# Side-chain changes in an antibody Fv against a bacterial tautomerase-like protein

Target, a bacterial 4-oxalocrotonate tautomerase-like domain-containing protein: MPHISIKHFPKALTQEQKNYLSEMITITIQDVFQCDKSVISIATEAIEQSDWGILVYEPEIEKKQKNLVKKPNY

Starting antibody Fv: VH: QVQLVQSGAEVKKPGASVKVSCKASGYDFNYYKMVWVRQAPGQGLEWMGDLYPNIGLIFYSENFKGRVTMTRDTSTSTVYMELSSLRSEDTAVYYCARGDLASHGIDHWGQGTLVTVSS VL: DIQMTQSPSSLSASVGDRVTITCQASQDIFNELSWYQQKPGKAPKLLIYYADDLADGVPSRFSGSGSGQDYTLTISSLQPEDFATYYCLQGLTRRRTFGQGTKLEIK

This is the structural model for those sequences.
Amino acid sequence: MPHISIKHFPKALTQEQKNYLSEMITITIQDVFQCDKSVISIATEAIEQSDWGILVYEPEIEKKQKNLVKKPNY
Amino acid sequence: QVQLVQSGAEVKKPGASVKVSCKASGYDFNYYKMVWVRQAPGQGLEWMGDLYPNIGLIFYSENFKGRVTMTRDTSTSTVYMELSSLRSEDTAVYYCARGDLASHGIDHWGQGTLVTVSS
Amino acid sequence: DIQMTQSPSSLSASVGDRVTITCQASQDIFNELSWYQQKPGKAPKLLIYYADDLADGVPSRFSGSGSGQDYTLTISSLQPEDFATYYCLQGLTRRRTFGQGTKLEIK
């Protein structure tokens, strides 16, 4: 039952871009977790740049460093 | 308008190779997959493989493993399918087609390329 | 690989008839099924995707239904242009599988 939550600065994504994002992530998750695509969910959430520190950086990056499979250079 | 234009018919001897081209236009080549399907005379449709043009990821049918090679050129929005070690059973119409990444429906098809393998 | 079995392999019908064609998968495919129409000498044409969603420009007399392993294409009132061969395709797995086809002929 993998759930992927993607938080990002505001960006207008076309439906084609969303479809590509969903497909490529789904392929990778299926390979790694050996699961059916029917149990995978993917959500995007736009976070204003001024809120990034409080809503994303502190709670999910800084405080959960051990959970990061890829770390940012900031 | 979406268009997929394939190279022309070919006649080949057993043991030769054939390379069919498919030029895409009218859409963003990188945001759809390209599907190759063949149809022998009087027979049904047979899936050969899927290619994801943006990153070059390919999934081949096991029925063709080792004989089929799919490639793409993103600068010309063109895909290629090469089938080697041809046999008479490879006589078929070869289609390229566009696959939607959300529904996986094959929503646009090329005109088909007849490949005839005869001695 | 997932096996896709269509029934019947052929049928004859008259203009105005209601026709059903079935497709059975060897495992649950979670509505990842599409239907195609092919006329002689022509490339296939997408009719239905996600089991029951009508593709753009396809007449409303075509409909899809089913779930799990069992799927149905229905033509509610046959027209002369509907005589063709119909294929299902599963899109669940990376190695996609067509049904063997159903030929619909004029009676």
């Amino acid at each position: 039952m993998p759930h992927i939550s993607i938080k990002h600065f505001p960006k207008a994504l076309t439906q084609e871009q969303k479809n590509y994002l969903s497909e490529m992530i789904t392929i990778t998750i299926q390979d790694v977790f050996q699961c059916d695509k029917s149990v995978i969910s993917i959500a995007t959430e736009a976070i204003e740049q001024s809120d990034w520190g409080i809503l994303v950086y502190e709670p999910e990056i800084e405080k959960k460093q051990k959970n990061l499979v890829k770390k940012p250079n900031y | 308008q979406v268009q997929l234009v394939q190279s022309g018919a070919e006649v080949k001897k057993p043991g030769a190779s054939v390379k069919v081209s498919c030029k895409a236009s009218g859409y963003d080549f990188n945001y759809y997959k390209m599907v190759w399907v063949r149809q022998a005379p009087g027979q049904g449709l047979e899936w050969m493989g899927d290619l994801y043009p943006n990153i070059g990821l390919i999934f081949y049918s096991e029925n063709f493993k080792g004989r089929v090679t799919m490639t793409r050129d993103t600068s010309t929005s063109t895909v290629y399918m090469e089938l080697s070690s041809l046999r008479s059973e490879d006589t078929a119409v070869y289609y390229c087609a566009r696959g939607d990444l959300a529904s996986h429906g094959i929503d646009h098809w090329g005109q088909g390329t007849l490949v005839t393998v005869s001695s | 690989d997932i096996q896709m079995t269509q029934s019947p392999s052929s049928l004859s019908a008259s203009v105005g008839d209601r026709v059903t064609i079935t497709c059975q998968a060897s495992q649950d495919i979670f509505n990842e099924l599409s239907w195609y129409q092919q006329k002689p000498g022509k490339a296939p044409k997408l009719l239905i995707y996600y089991a029951d969603d009508l593709a753009d420009g396809v007449p409303s007399r075509f409909s899809g239904s089913g779930s799990g392993q069992d799927y149905t294409l229905t033509i509610s009132s046959l027209q002369p242009e509907d005589f063709a061969t119909y294929y299902c395709l599963q899109g669940l797995t990376r190695r996609r599988t067509f049904g063997q086809g159903t030929k619909l002929e004029i009676k």

Binder residues carry the prefix H: for the heavy chain or L: for the light chain, and target residues have none. Numbering is sequential along each chain, not by an antibody scheme.

The site was largely helical. The heavy chain covered the stretch from E16 to I27, where acidic E16 and E23 lay alongside the greasier Y20, M24 and I27. The light chain reached toward D31, K37 and S38, near the loop residue D36.

All structures and all shifts in binding described here were computed, and none was checked by measurement. Each mutant was made from, and compared with, the best design up to that point, called the reference.

## H:Y32L

H:Y32, in CDR-H1, lay against E16 and formed a hydrogen bond with it. With leucine in its place, predicted affinity was far lower, and the mutant was set aside. The complex could not be modelled reliably. Leucine has no hydroxyl to offer a carboxylate, so the lost hydrogen bond was a plausible cause, along with the lost ring.

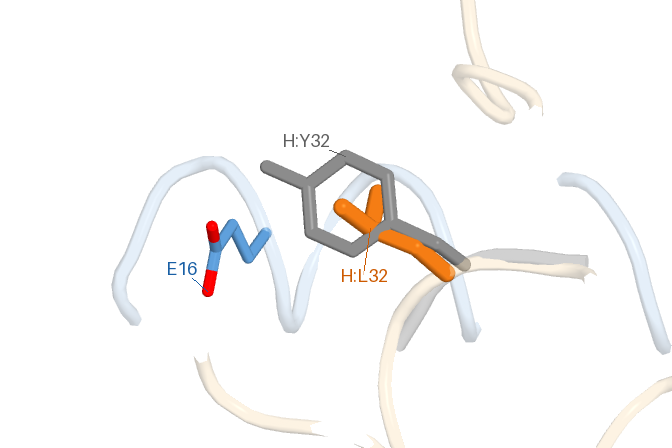
H:Y32L beside target E16, with the old side chain in gray, the new one in orange and target residues in blue. These views use one predicted model apiece and draw its polar contacts as dashes; some don't hold up in repeat predictions, and the text doesn't count them.

## H:H104K

In CDR-H3, H:H104 made hydrogen bonds to E23 and K37. Substituting lysine left predicted affinity about the same, and histidine stayed. The lysine found no lasting partner on the target, even though its charge might have suited E23. This suggested that the histidine's bonds contributed little net energy in this design.

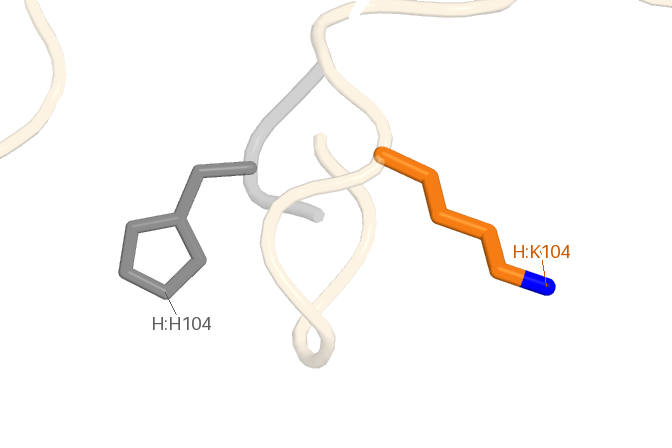
H:H104K, with the old binder laid onto the new pose and no target residue near enough to draw.

## H:Y52D

H:Y52, in CDR-H2, hydrogen-bonded to E23 and rested against E23, M24 and I27. The modelled interface deteriorated sharply with aspartate, and the reference stood. No dependable binding pose emerged. Aspartate would have brought a negative charge close to E23 while being too short and polar to cover the hydrophobic residues next to it.

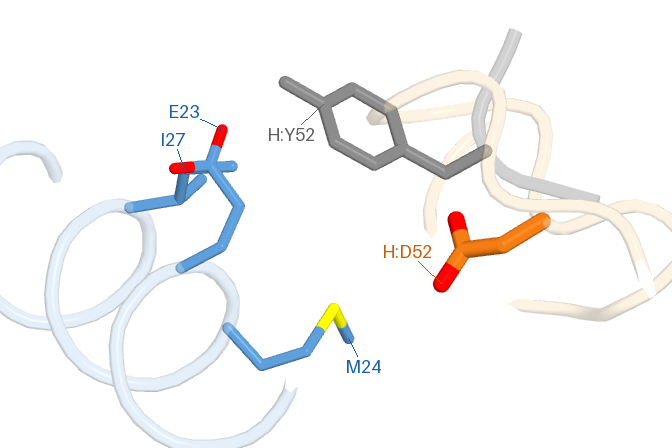
H:Y52D with target E23, M24 and I27.

## H:Y52K

The same tyrosine, with its bond to E23 and its cover over M24 and I27, was next exchanged for lysine. Predicted affinity was again far lower, so tyrosine remained. Here too the pose was uncertain. Since neither charge served, the position probably depended on the tyrosine's shape and hydroxyl more than on any chance to pair charges with E23.

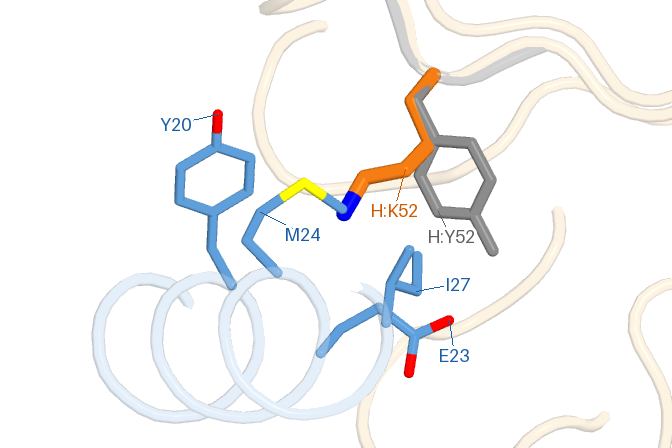
H:Y52K laid onto the earlier design's pose, with target Y20, E23, M24 and I27.

## H:I55N

H:I55, also in CDR-H2, made a hydrophobic contact with M24. When it became asparagine, the modelled interface improved, and the mutant became the reference. The new side chain only grazed Y20 and M24, which did not account for the gain. A small polar residue may have suited the loop's conformation or solvent exposure better than a branched, greasy one.

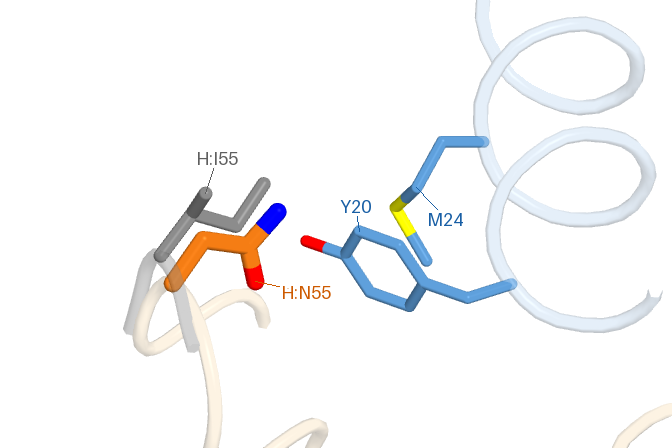
H:I55N with target Y20 and M24.

## H:L101Y

From CDR-H3, H:L101 nestled against N19, Y20 and E23. Tyrosine at this position gave a much lower predicted affinity and was not kept. The model offered no trustworthy arrangement of the complex. The likeliest reading was steric: a space that held leucine may have had no room for a longer, rigid ring.

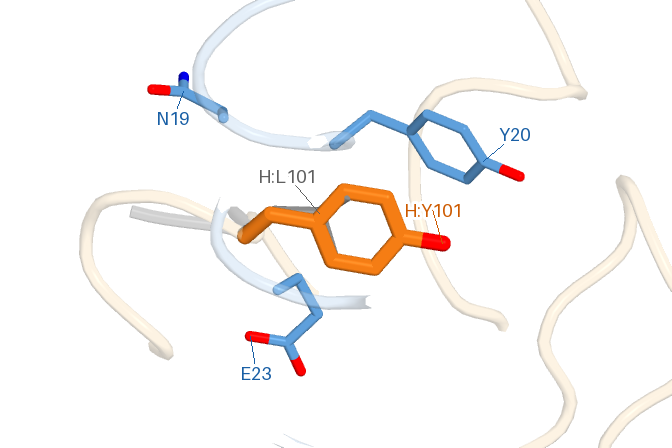
H:L101Y with target N19, Y20 and E23.

## H:N54L

H:N54 touched Y20 and shared a hydrogen bond with it. Predicted affinity was higher with leucine, which was carried forward alongside H:N55. The leucine lay against Y20 without any hydrogen bond. An aromatic ring is a good partner for an aliphatic side chain, and this nonpolar contact was probably worth more than a polar bond that had to compete with water.

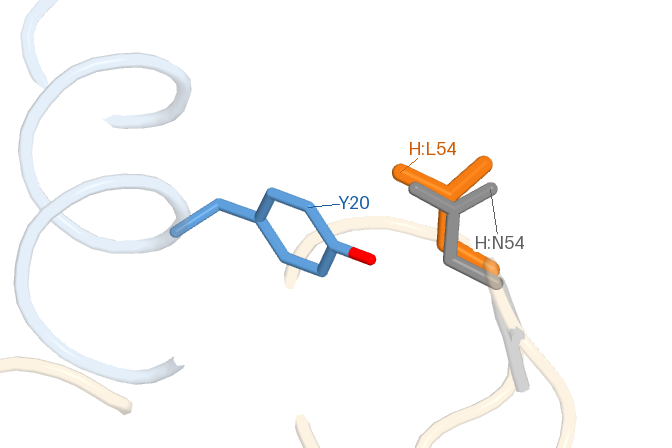
H:N54L with target Y20.

## L:L92Y + L:R95Q

In CDR-L3, L:L92 leaned on K37, while L:R95 had no persistent contact with the target. They were replaced together by tyrosine and glutamine. The modelled interface improved, and both changes entered the reference.

L:Y92 lay against D36 and K37, hydrogen-bonded to D36, and bonded to K37 through its own backbone. L:Q95 stayed clear of the target. Elsewhere, H:L101 lost its contact with E23, H:H104 its bond to K37, and L:E32 its close packing with K37. Reaching D36 was an attractive explanation for the gain, but neither change was tested alone, so the credit belonged to the pair.

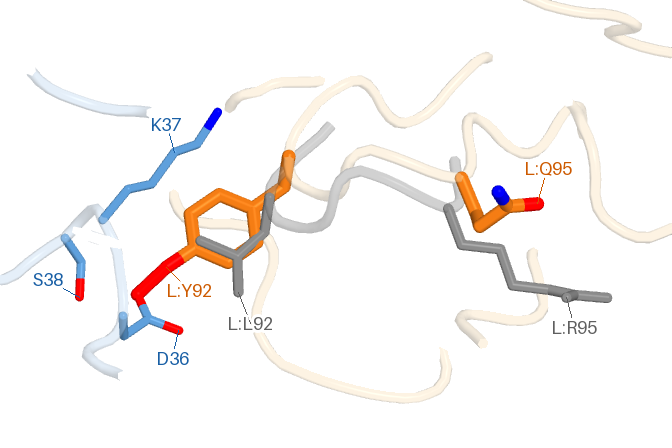
L:L92Y + L:R95Q with target D36, K37 and S38.

## H:S103T

H:S103 sat in CDR-H3 without regularly touching the target. Threonine made no appreciable difference to predicted affinity, and serine was retained. The new residue did not engage the target either, so its extra methyl group apparently had nothing to fill or disturb.

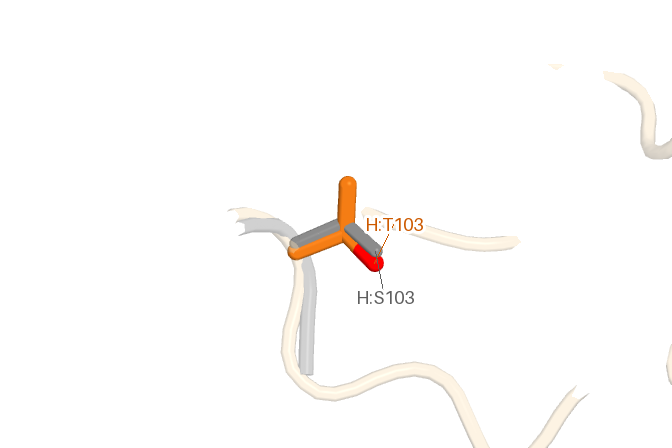
H:S103T, with no target residue near enough to draw.

## H:Y31V

The ring of H:Y31, in CDR-H1, spread across E16, Q17 and Y20. On its replacement by valine, the modelled interface deteriorated severely, and the change was dropped. Valine reached only E16. H:D28 also ceased to lie near the like charge of E16, but any relief was evidently outweighed, most likely by uncovering Q17 and Y20.

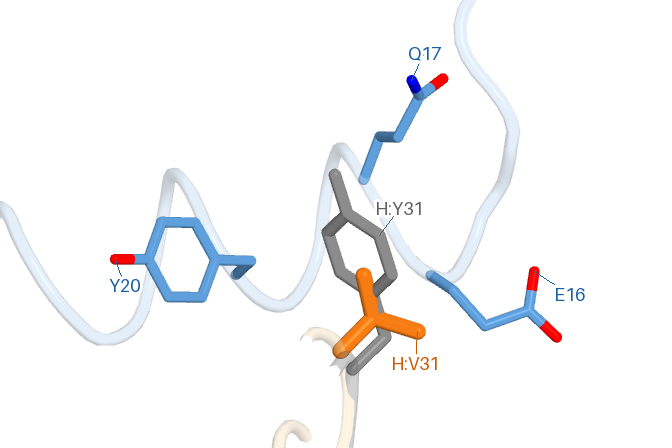
H:Y31V with target E16, Q17 and Y20.

## H:L57F

In the reference at this stage, H:L57 of CDR-H2 rested on M24. Phenylalanine lowered predicted affinity, so leucine stayed. The ring gave up M24 and merely brushed I27. Both side chains are hydrophobic, which pointed to shape: the flat ring seemed unable to settle where the branched leucine did.

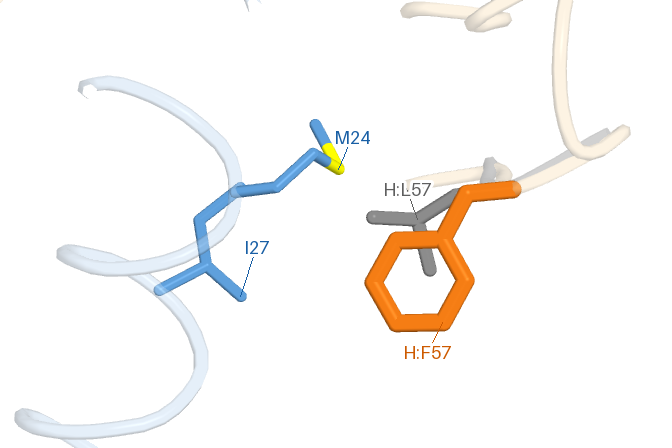
H:L57F with target M24 and I27.

## L:F30N

L:F30, in CDR-L1, lay against S38. With asparagine there, the modelled interface was essentially as good as before, and the reference was unchanged. Only a faint contact with S38 remained. A small polar serine offers little hydrophobic surface, which may explain why the ring was so easily spared.

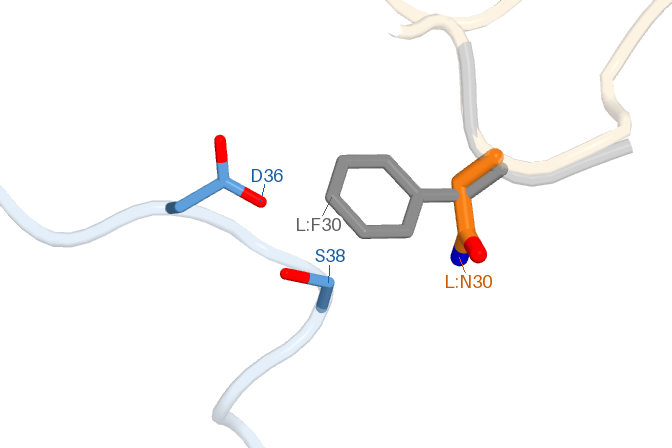
L:F30N with target D36 and S38.

## H:Y52W + H:F59L

H:Y52 was now hydrogen-bonded to E23 and in contact with E23 and M24, while H:F59 covered I27. Tryptophan and leucine were introduced at these positions together. Predicted affinity was much lower, and neither change was kept.

H:W52 preserved the bond to E23 and touched E23, M24 and I27, whereas H:L59 no longer held on to the target. The cost could have come from shortening H:F59, from accommodating the bulkier indole, or from both. Keeping the hydrogen bond was not enough.

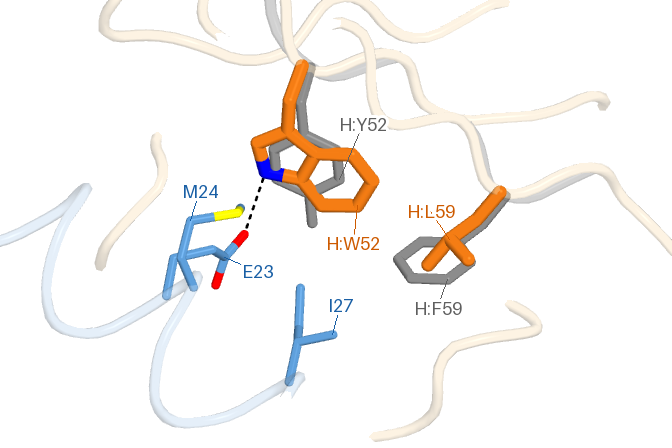
H:Y52W + H:F59L with target E23, M24 and I27.

## L:E32F

L:E32, in CDR-L1, formed a salt bridge with K37. The modelled interface deteriorated when phenylalanine took its place, and glutamate was retained. The ring lay against K37, and a backbone hydrogen bond from L:G91 to K37, present in the starting design, reappeared. These contacts apparently did not make up for removing the lysine's charge partner.

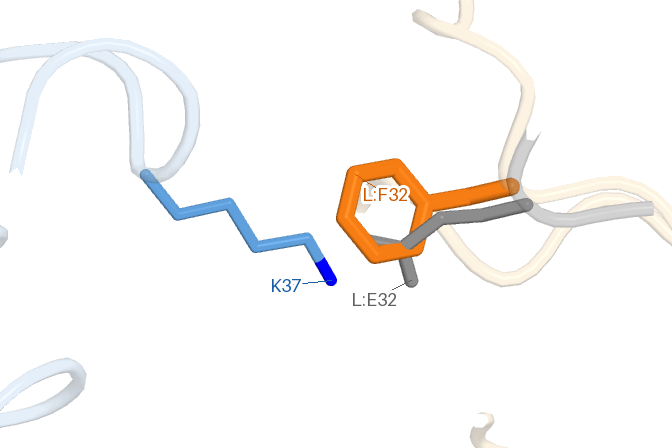
L:E32F with target K37.

## L:R96L

L:R96, in CDR-L3, had no settled contact with the target. Changing it to leucine gave a higher predicted affinity and a new reference. Leucine did not touch the target either, but H:H104 now packed against E23. The effect was presumably indirect, perhaps through better seating of CDR-H3 or less positive charge near K37, though the contacts did not establish a cause.

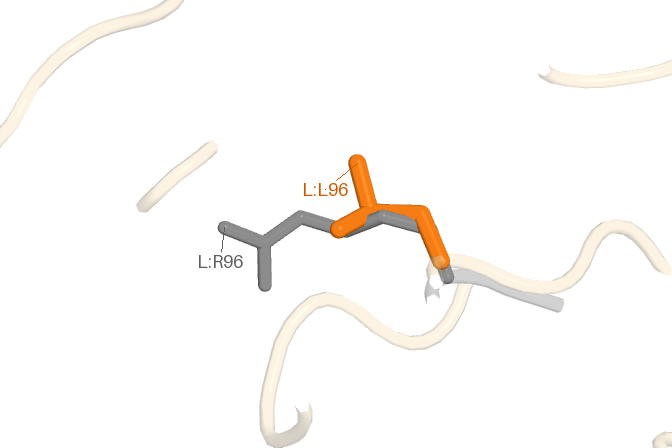
L:R96L, with no target residue near enough to draw.

## L:F30H + L:Y92H

L:F30 still touched S38. L:Y92 lay against D36 and K37, with hydrogen bonds to D36, to K37 through its own backbone, and to the backbone of S38. Both residues became histidine. Predicted affinity held roughly level, and the pair was not adopted.

L:H30 maintained the S38 contact. L:H92 kept the bonds to D36 and K37 and still touched K37, but lost the packing on D36 and the bond to S38. Meanwhile, the backbone bond from L:G91 to K37 formed. A smaller polar ring seemed able to do much of the tyrosine's work, although opposing effects of the two changes could not be excluded.

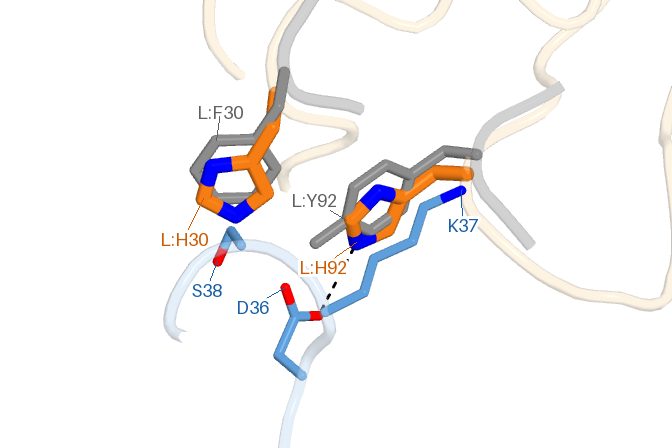
L:F30H + L:Y92H with target D36, K37 and S38.

## H:D100E

H:D100, in CDR-H3, made only glancing contact with N19. Lengthening it to glutamate lowered predicted affinity, and aspartate stayed. The contact with N19 remained marginal, but H:H104 lost its packing against E23 and L:Y92 its bond to the S38 backbone. The extra methylene may have disturbed the loop and its neighbours, even with the charge conserved.

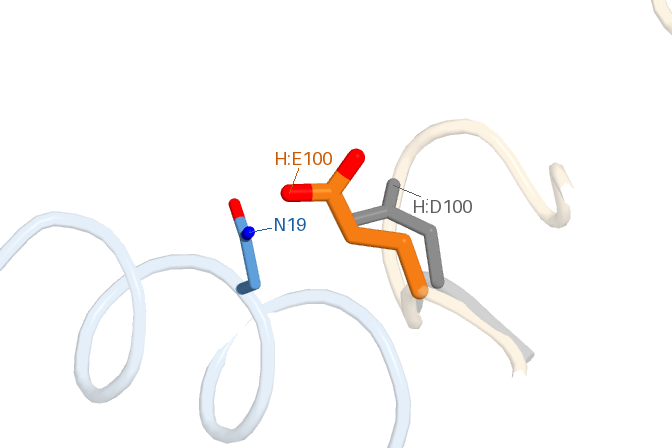
H:D100E with target N19.

## The resulting design

The best design was the reference established by L:R96L. It carried H:N54L + H:I55N + L:L92Y + L:R95Q + L:R96L. Its predicted affinity was far higher than that of the starting Fv, and its interface was modelled with confidence. In this complex H:L54 lay against Y20, while H:N55 supplied a hydrogen bond to it.

Final sequences: VH: QVQLVQSGAEVKKPGASVKVSCKASGYDFNYYKMVWVRQAPGQGLEWMGDLYPLNGLIFYSENFKGRVTMTRDTSTSTVYMELSSLRSEDTAVYYCARGDLASHGIDHWGQGTLVTVSS VL: DIQMTQSPSSLSASVGDRVTITCQASQDIFNELSWYQQKPGKAPKLLIYYADDLADGVPSRFSGSGSGQDYTLTISSLQPEDFATYYCLQGYTRQLTFGQGTKLEIK

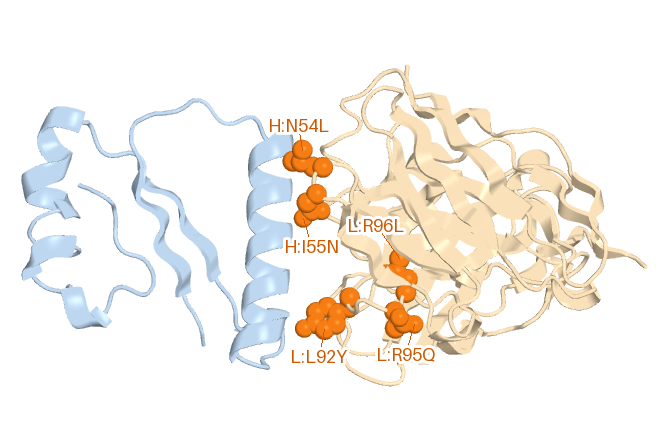
The whole final complex, with the target in pale blue, the binder in pale orange and the side chains that differ from the start as orange spheres.

## What the target wants from a binder

Along the helix, the predictions favored tyrosines: H:Y31 to span E16, Q17 and Y20, H:Y32 to bond with E16, and H:Y52 to bond with E23 while covering M24. They favored leucines beside these, with H:L54 on Y20, H:L57 on M24 and I27, and H:L101 on N19 and Y20, and a small polar asparagine at H:55. H:F59 covered I27, though its contribution was never isolated.

On the light-chain side, they favored an acid at L:32 to pair with K37. A ring able to hydrogen-bond with D36 appeared to suit L:92, although it was only tested in combination. L:R94, which formed a salt bridge with D31 and bonded to the backbone of I27, was never varied. Away from direct contact, leucine was preferred to arginine at L:96, while L:30, H:103 and H:104 tolerated the substitutions tried.

The predictions argued against small aliphatic residues in place of the CDR-H1 tyrosines, either charge at H:52, the pairing of H:W52 with H:L59, and aromatic rings at H:57 or H:101. They also disfavored giving up the K37 salt bridge or lengthening H:D100. Overall, they favored side chains sized closely to the helix surface, with polar partners for E16, E23 and K37.